Student: The target is a DUF3567 domain-containing protein from Betaproteobacteria.

Target sequence: MRTIFNSDNYCVVLFPETPQGPAYEIMDKQGRREVFVDGDLAQAFKHKVSALMAEQPGEDEIDQFLAQFDGIMQTKLVFH

Starting nanobody, numbered sequentially along the chain: EVQLVESGGGLVQAGGSLRLSCAASGFTIRGALTTWYRQAPGKEREWVAAILKLDLTFYADSVKGRFTISRDNSKNTVYLQMNSLKPEDTAVYYCNVRRRDSGDGVDNYWGQGTQVTVSS

Co-folded model of the target and the binder:
């Protein structure tokens, strides 16, 4: 696995070789939530991220893109 | 109480157009992930298109440029505009909605499906 984006607000980790193809973990640091993106959505996400990166975006622009996933993120497990 | 209802399917000639609707009741689709899937007889279910908040959209390569997914939050409905239809687009089309619930998880809702038949 490999971290492909890390800001004060979001972290994205790539899992390149899952049985279903590449997958992503998107973590909202401030909201303490995350979503695992796999299958066909992960492939479509990869294409969107590639197009975004070609525009050489700032960190805030990438944060705004990732914020669009907030409605499907779930609370991170908290070890106690 | 929670329902997703697909409509707008039918029989159309190749090159034609159809608009599918996925109407939600009992929950709001604002901020949710709405996905269209399709399944032809004897085939695995195929992912078609998805929409997130602020109209972030995703498409399968097989439909890119021909299909457009959209959402009307005031009607709590997601649409799939299908243009330049081909016989290979023949399938039952299902909508799926994923959204965070009030607890720790994500709800997953499915509609009943609507048949699209494209004759050559």
């Amino acid at each position: 696995m490999r971290t492909i984006f890390n800001s004060d607000n979001y972290c994205v980790v790539l899992f390149p070789e899952t049985p279903q193809g590449p997958a992503y973990e998107i973590m909202d640091k401030q909201g303490r939530r995350e979503v695992f993106v796999d299958g066909d959505l992960a492939q479509a996400f990869k294409h969107k991220v590639s197009a975004l990166m070609a525009e050489q975006p700032g960190e805030d622009e990438i944060d705004q893109f990732l914020a669009q996933f907030d409605g499907i993120m779930q609370t991170k497990l908290v070890f106690h | 109480e929670v329902q997703l209802v697909e409509s707008g399917g039918g029989l159309v000639q190749a090159g034609g157009s159809l608009r599918l609707s996925c109407a939600a009741s009992g929950f709001t689709i604002r901020g949710a992930l709405t996905t269209w899937y399709r399944q032809a007889p004897g085939k695995e279910r195929e992912w078609v298109a998805a929409i997130l908040k602020l109209d972030l959209t995703f498409y399968a390569d097989s439909v890119k440029g021909r299909f457009t997914i959209s959402r009307d939050n005031s009607k709590n409905t997601v649409y799939l505009q299908m243009n330049s239809l081909k016989p290979e687009d023949t399938a039952v089309y299902y909508c799926n909605v994923r959204r965070r619930d009030s607890g720790d998880g994500v709800d997953n809702y499915w509609g009943q499906g609507t048949q699209v038949t494209v004759s050559s």

Tutor: The structures here are modeled, so read every effect on binding as a prediction rather than a measurement.

Student: The first candidate makes the binder replacements L56K and G105D. L56 rests against target K48, F65, Q68 and F69, while G105 grazes target Q74. What happens?

Tutor: The pair is computed to be strongly unfavorable, so the starting design remains the baseline. No reliable pose emerges. A charge beside two target phenylalanines is a plausible cause, though G105D could contribute.

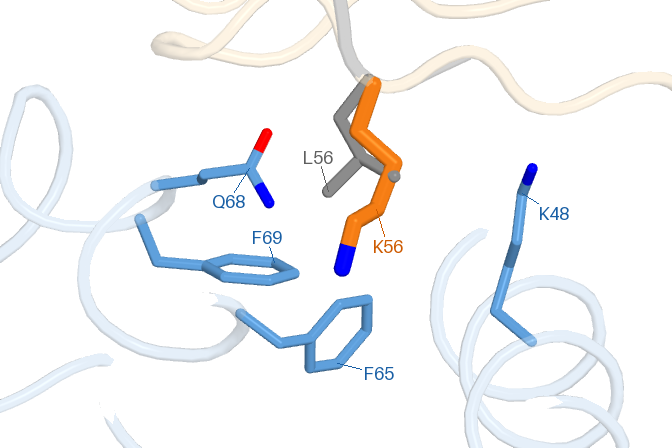
L56K overlaid on the earlier pose, with the old side chain gray, the new one orange, and target K48, F65, Q68 and F69 blue. Each close-up shows one of several predicted models, with close polar atoms joined by dashes; some don't hold up in repeat predictions, and the text doesn't count them.

Student: What about D101N with G105E? D101 has no consistent contact, and G105 only brushes target Q74.

Tutor: Together they are computed to be favorable, and both enter the baseline. Neither position gains contacts, but binder D104 now forms a salt bridge with target R33 and hydrogen bonds to target T75, including its backbone. The CDR3 loop may settle differently, though neither replacement can be credited alone.

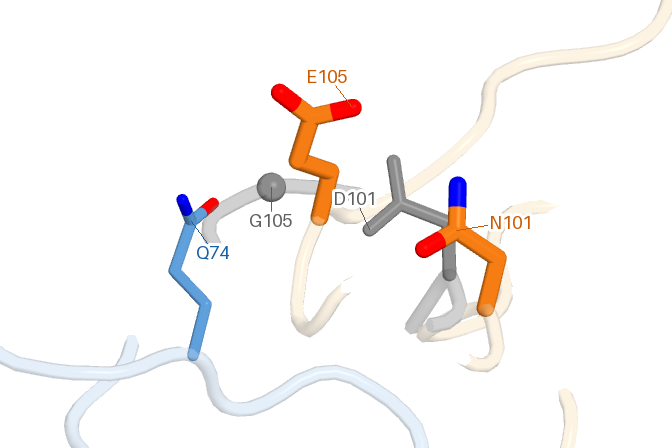
G105E and D101N, shown with target Q74.

Student: Next come L56W and D104N. L56 touches target K48, F65, Q68 and F69, and D104 has those bonds to R33 and T75.

Tutor: This candidate is computed to be unfavorable. W56 reaches target A44 but loses F65. N104 keeps a hydrogen bond to target T75, but loses the backbone bond and the salt bridge. Binder W47 and F58 also leave target L41. Either the added bulk or the missing charge could be responsible.

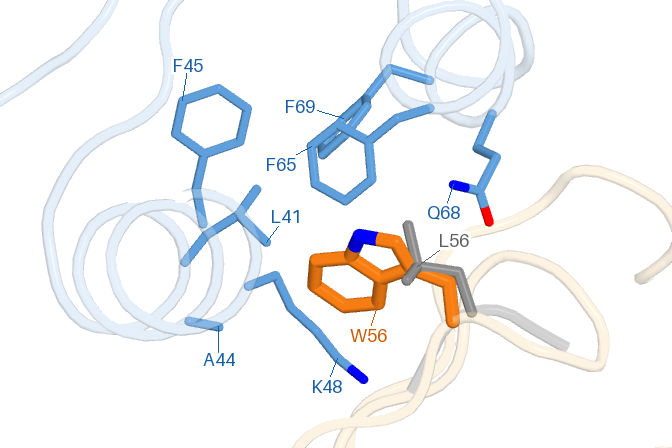
L56W among target L41, A44, F45, K48, F65, Q68 and F69.

Student: In CDR1, binder L33 leans on target I72. How does L33E fare?

Tutor: It is computed to be strongly unfavorable. E33 hydrogen bonds to the backbone of target G71, but gives up the I72 packing and sits near target D70. Losing a hydrophobic contact while bringing two negative charges together probably outweighs the new bond.

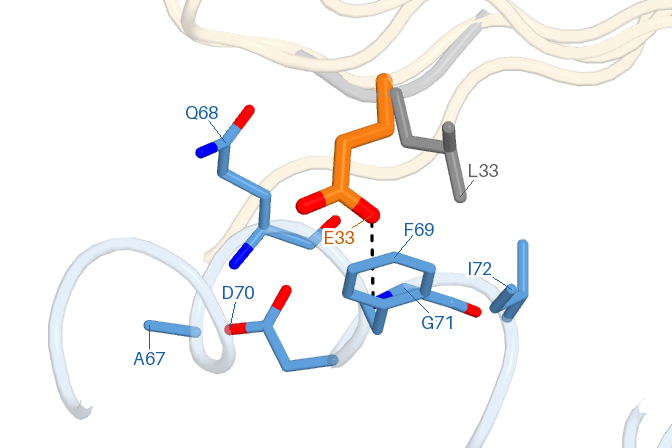
L33E with target A67, Q68, F69, D70, G71 and I72, the old binder overlaid on the new pose.

Student: And L52F with E105G? L52, in CDR2, lies against target F69, while E105 skims target Q74.

Tutor: The computed effect is strongly unfavorable, with no dependable model of the complex. The starting design accommodates glycine at 105, so suspicion falls on the phenylalanine, which may be too large for the space beside F69.

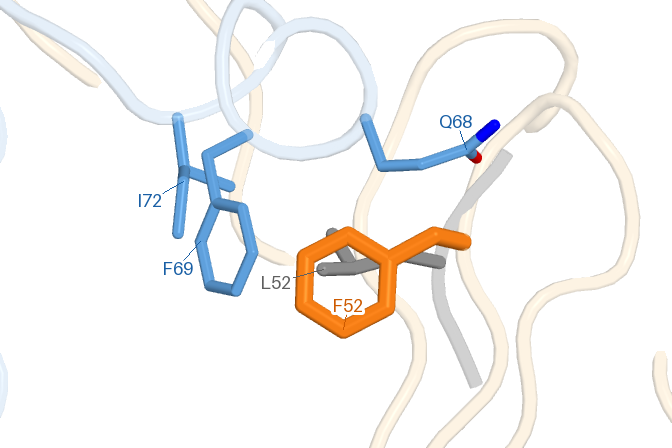
L52F beside target Q68, F69 and I72.

Student: Binder R100, in CDR3, lies against target R33 despite their like charges, and hydrogen bonds to the target backbone at D70, G71 and M73. What does R100N do?

Tutor: That replacement is computed to be unfavorable. N100 keeps those hydrogen bonds and rests on G71, but no longer touches R33, and binder D104 loses its bond to the backbone of target T75. Arginine's long side chain may offer enough packing and loop support to offset the repulsion.

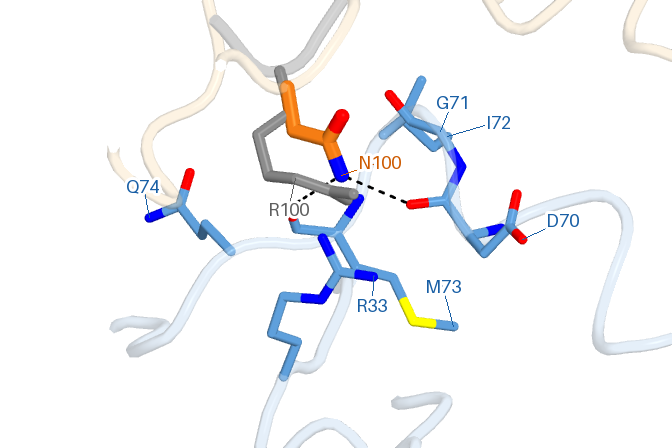
R100N with target R33, D70, G71, I72, M73 and Q74.

Student: E105 makes only glancing contact with target Q74. What about E105Y?

Tutor: It is computed to be neutral, and the baseline keeps E105. Tyrosine touches Q74 just as lightly, which suggests a peripheral position where negative charge is not essential.

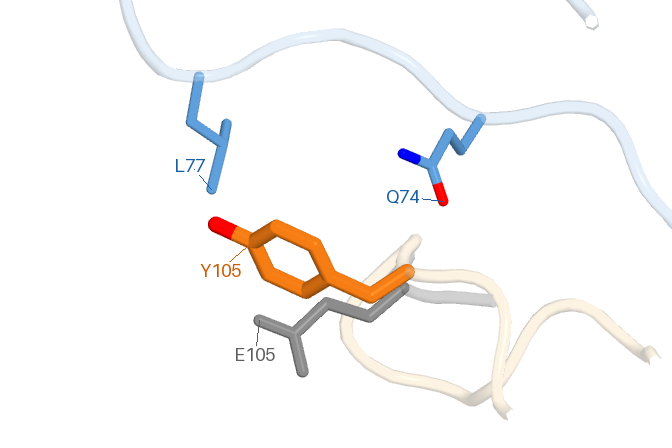
E105Y near target Q74 and L77.

Student: Back in CDR2, L54 sits against target Q68. How does L54Y compare?

Tutor: Predicted binding is essentially unchanged, so the baseline stands. Y54 also rests on Q68, while binder F58 loses contact with target F45. The ring finds no additional partner, which may be why it brings no advantage.

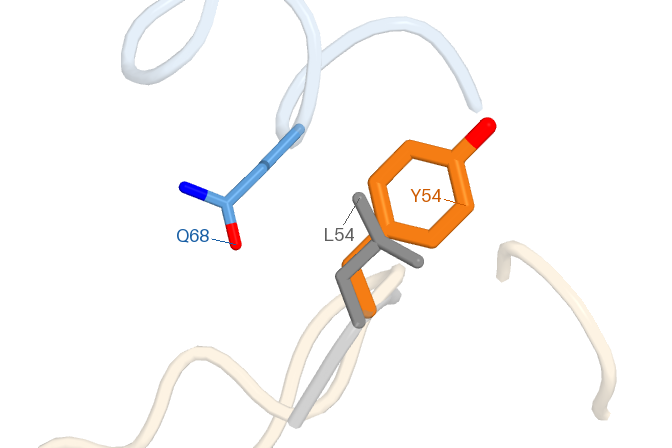
L54Y beside target Q68.

Student: Suppose L52D is combined with L56V. L52 touches target F69, and L56 touches K48, F65, Q68 and F69.

Tutor: That combination is computed to be strongly unfavorable, and the binder cannot be placed with confidence. Aspartate would put a charge against an aromatic surface, while valine has less reach than leucine. Either could undermine the hydrophobic packing around F69.

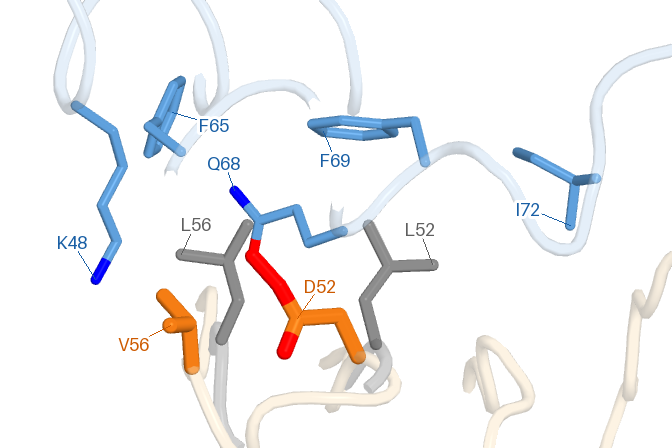
L56V and L52D with target K48, F65, Q68, F69 and I72.

Student: Another candidate pairs L52F with R98E. L52 contacts target F69, and R98 just grazes target V35 and I72.

Tutor: This is computed to be strongly unfavorable too, again without a trustworthy pose. Crowding at 52 would fit, but reversing the charge at 98 could also matter, and the two effects cannot be separated.

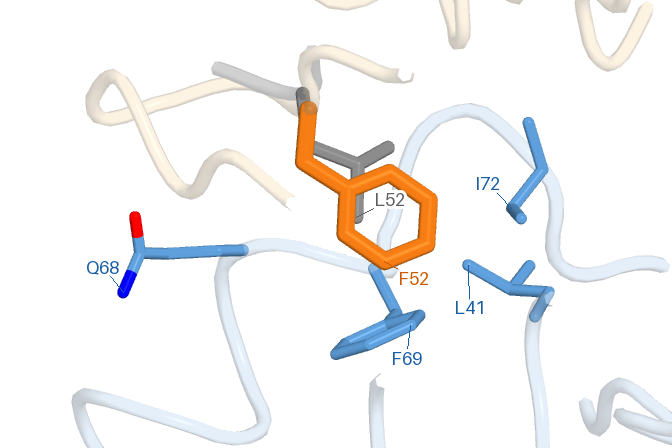
L52F overlaid on the earlier pose, with target L41, Q68, F69 and I72.

Student: What of T57D with R100M? T57 makes a backbone hydrogen bond to target K48. R100 touches target R33 and bonds to the backbone of D70, G71 and M73.

Tutor: The result is computed to be strongly unfavorable. D57 keeps its bond and even adds a salt bridge to K48, but M100 retains only the backbone-to-backbone bond with G71. Methionine's side chain cannot donate hydrogen bonds as arginine's does, a likely cost, although D57 may carry a penalty of its own.

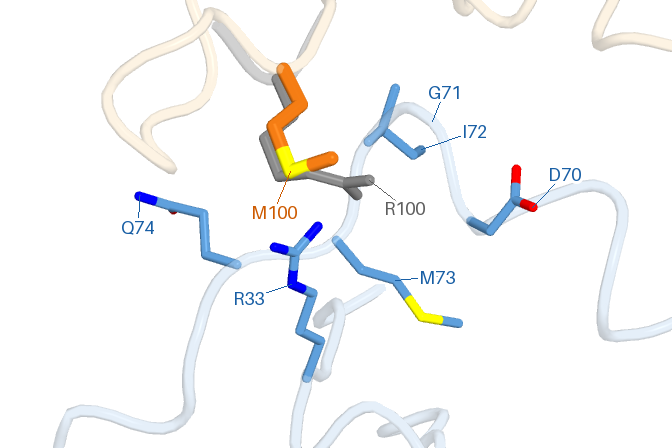
R100M with target R33, D70, G71, I72, M73 and Q74.

Student: Now take L52F with R100H, which changes the leucine on target F69 and the arginine that meets target R33, D70, G71 and M73.

Tutor: The pair is computed to be strongly unfavorable, with a pose too uncertain to read contacts from. All three candidates containing L52F share this outcome, which casts doubt on phenylalanine there. Still, it never appears alone, and histidine may lack the reach needed at 100.

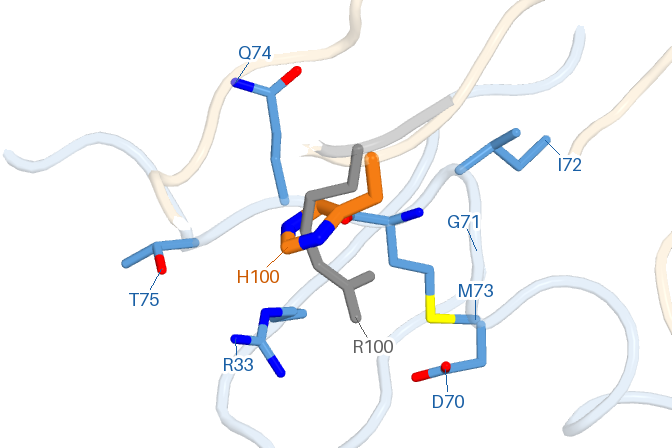
R100H overlaid on the earlier pose, with target R33 and D70 through T75.

Student: Binder F58 nestles among L41, A44, F45 and K48 on a target helix. What follows from F58Y?

Tutor: The added hydroxyl is computed to be strongly unfavorable. Y58 loses F45 while keeping the other contacts. Binder W47 leaves target L41 and L54 leaves Q68, although L52 gains target I72. This largely nonpolar site probably fits phenylalanine too closely to accept an extra polar group.

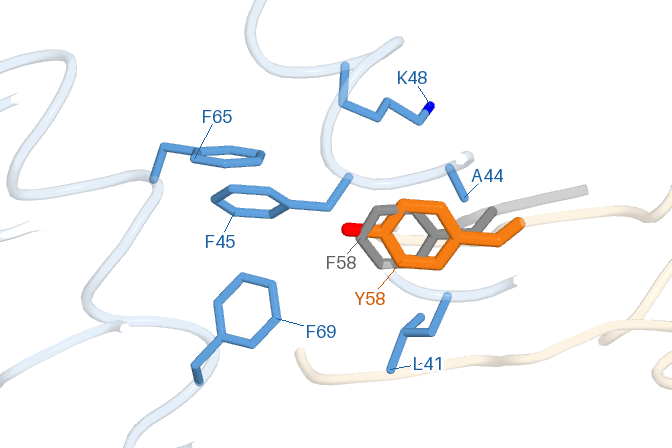
F58Y among target L41, A44, F45, K48, F65 and F69.

Student: How about L54G, at the leucine that rests on target Q68?

Tutor: It is computed to be favorable, and joins D101N and G105E in the baseline. G54 hardly touches Q68, while binder D104 gains packing against target Q74. The contacts do not clearly explain the benefit. Glycine may let CDR2 turn with less strain.

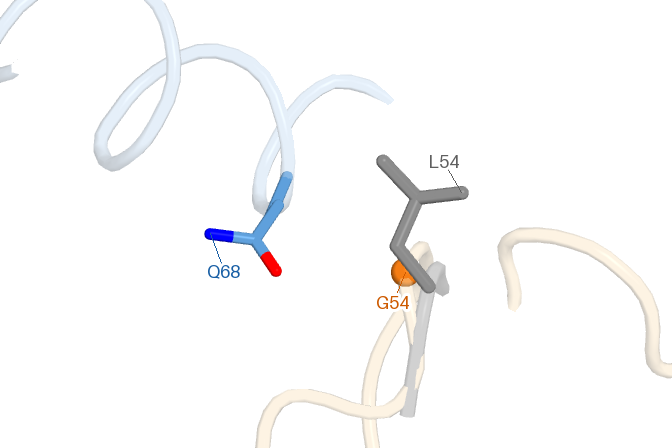
L54G beside target Q68.

Student: Then consider F58M with D104T. F58 contacts target L41, A44, F45 and K48. D104 pairs with target R33, touches Q74 and hydrogen bonds to T75.

Tutor: Against the new baseline, they are computed to be unfavorable. M58 misses F45, T104 merely rests on T75, and the salt bridge between binder K53 and target D70 disappears. Both nonpolar and polar contacts suffer, so either replacement could account for the decline.

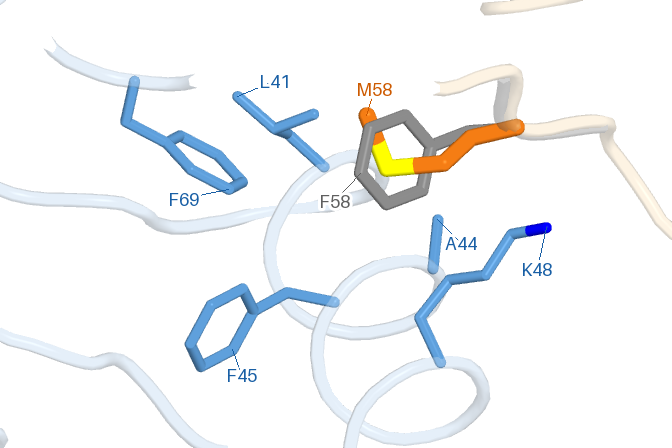
F58M among target L41, A44, F45, K48 and F69.

Student: What happens with R99W and V106T in CDR3? R99 brushes target G71 and I72, while V106 lies against target I72 and Q74.

Tutor: The net effect is computed to be neutral, and neither is kept. W99 stays at the margin, T106 trades packing for a hydrogen bond to Q74, and binder D104 loses its Q74 contact. The gain and losses may roughly cancel.

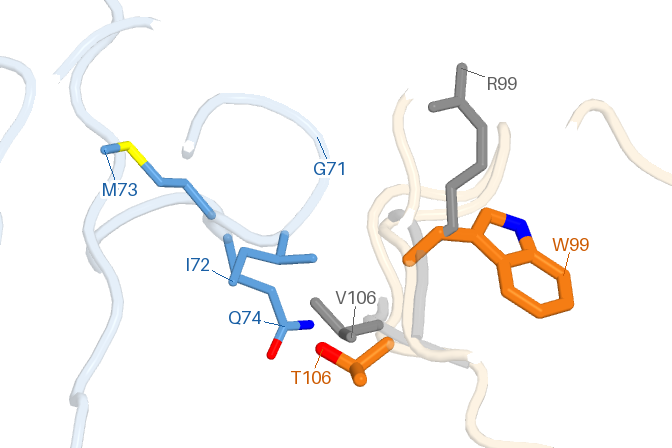
V106T and R99W with target G71, I72, M73 and Q74.

Student: And F58I, replacing the ring that meets target L41, A44, F45 and K48?

Tutor: Isoleucine is computed to be strongly unfavorable. It touches only A44 and K48, and binder W47 also loses L41. New contacts from binder L56 to target Q68 and from R100 to D70 evidently do not compensate. Every replacement at 58 loses F45, suggesting that shape matters as well as hydrophobicity.

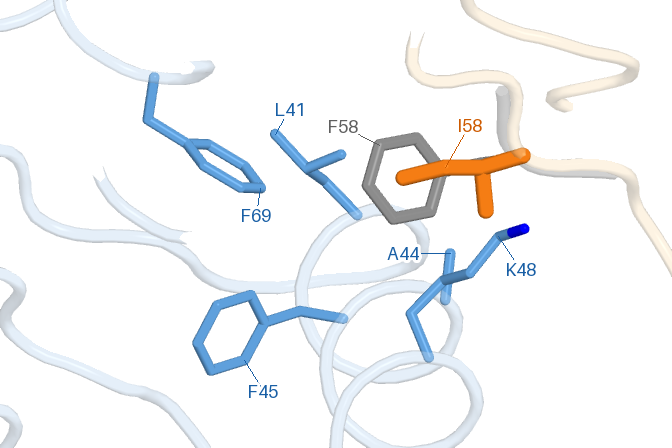
F58I among target L41, A44, F45, K48 and F69.

Student: In this baseline, binder R98 lightly touches target I72. What does R98H do?

Tutor: It is computed to make little difference, so R98 stays. Histidine has the same faint contact, and binder D104 loses its packing on target Q74. The positive charge at 98 seems to contribute little.

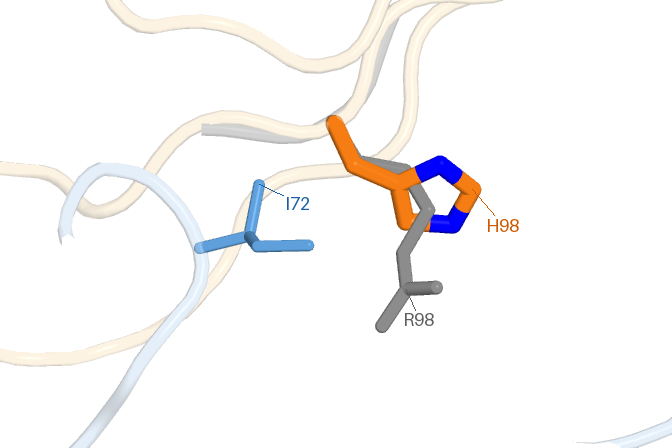
R98H near target I72.

Student: What about L33R, at the binder leucine lying on target I72?

Tutor: That candidate is computed to be strongly unfavorable and yields no reliable pose. With glutamate also disfavored, the likely lesson is that the surface around I72 prefers a nonpolar partner to a charge of either sign.

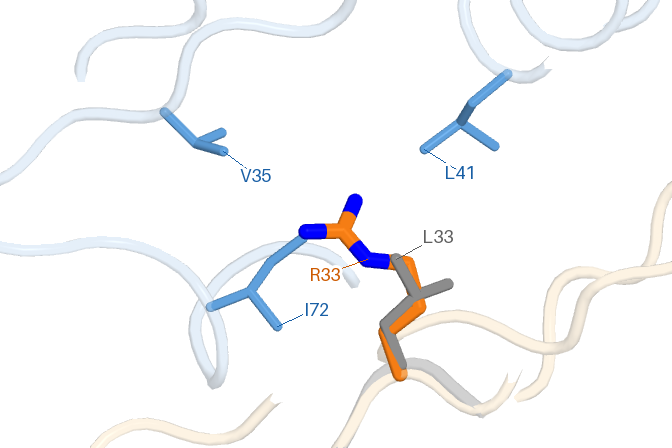
Binder L33R overlaid on the earlier pose, with target V35, L41 and I72.

Student: Which design comes out best overall?

Tutor: The one carrying L54G, D101N and G105E. It is computed to be strongly favorable relative to the start, and its interface is modeled with confidence.

Final sequence: EVQLVESGGGLVQAGGSLRLSCAASGFTIRGALTTWYRQAPGKEREWVAAILKGDLTFYADSVKGRFTISRDNSKNTVYLQMNSLKPEDTAVYYCNVRRRNSGDEVDNYWGQGTQVTVSS

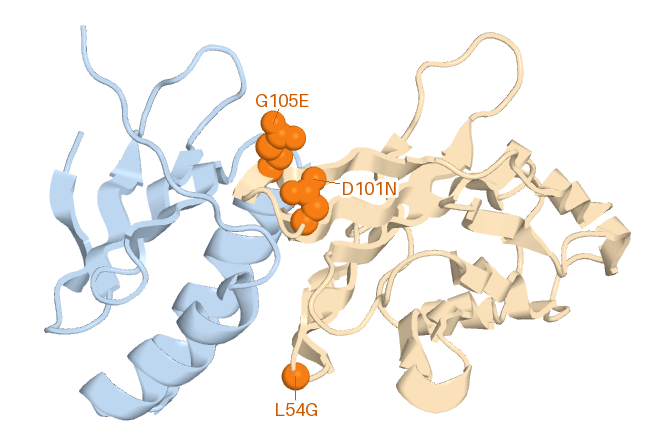
The final complex, with the target pale blue, the binder pale orange, and side chains that differ from the start as orange spheres.

Student: So what does this target want from a binder?

Tutor: The predictions favor closely fitted hydrophobic side chains: binder F58 against target L41, A44, F45 and K48, leucines at 52 and 56 around target F69, and L33 on target I72. Framework W47 adds packing nearby, while binder K53 pairs with target D70 and T57 makes a backbone bond to target K48.

In CDR3, they favor arginine at 100, bonding to the target backbone, and support keeping aspartate at 104 for target R33 and T75, although 104 is never changed alone. Glycine is preferred at binder position 54, while 98, 99, 105 and 106 tolerate at least some variation.

They argue against charge at binder position 33 and against tyrosine or isoleucine at 58. Less directly, because the evidence comes from paired replacements, they also discourage adding charge or changing side-chain size at 52 and 56.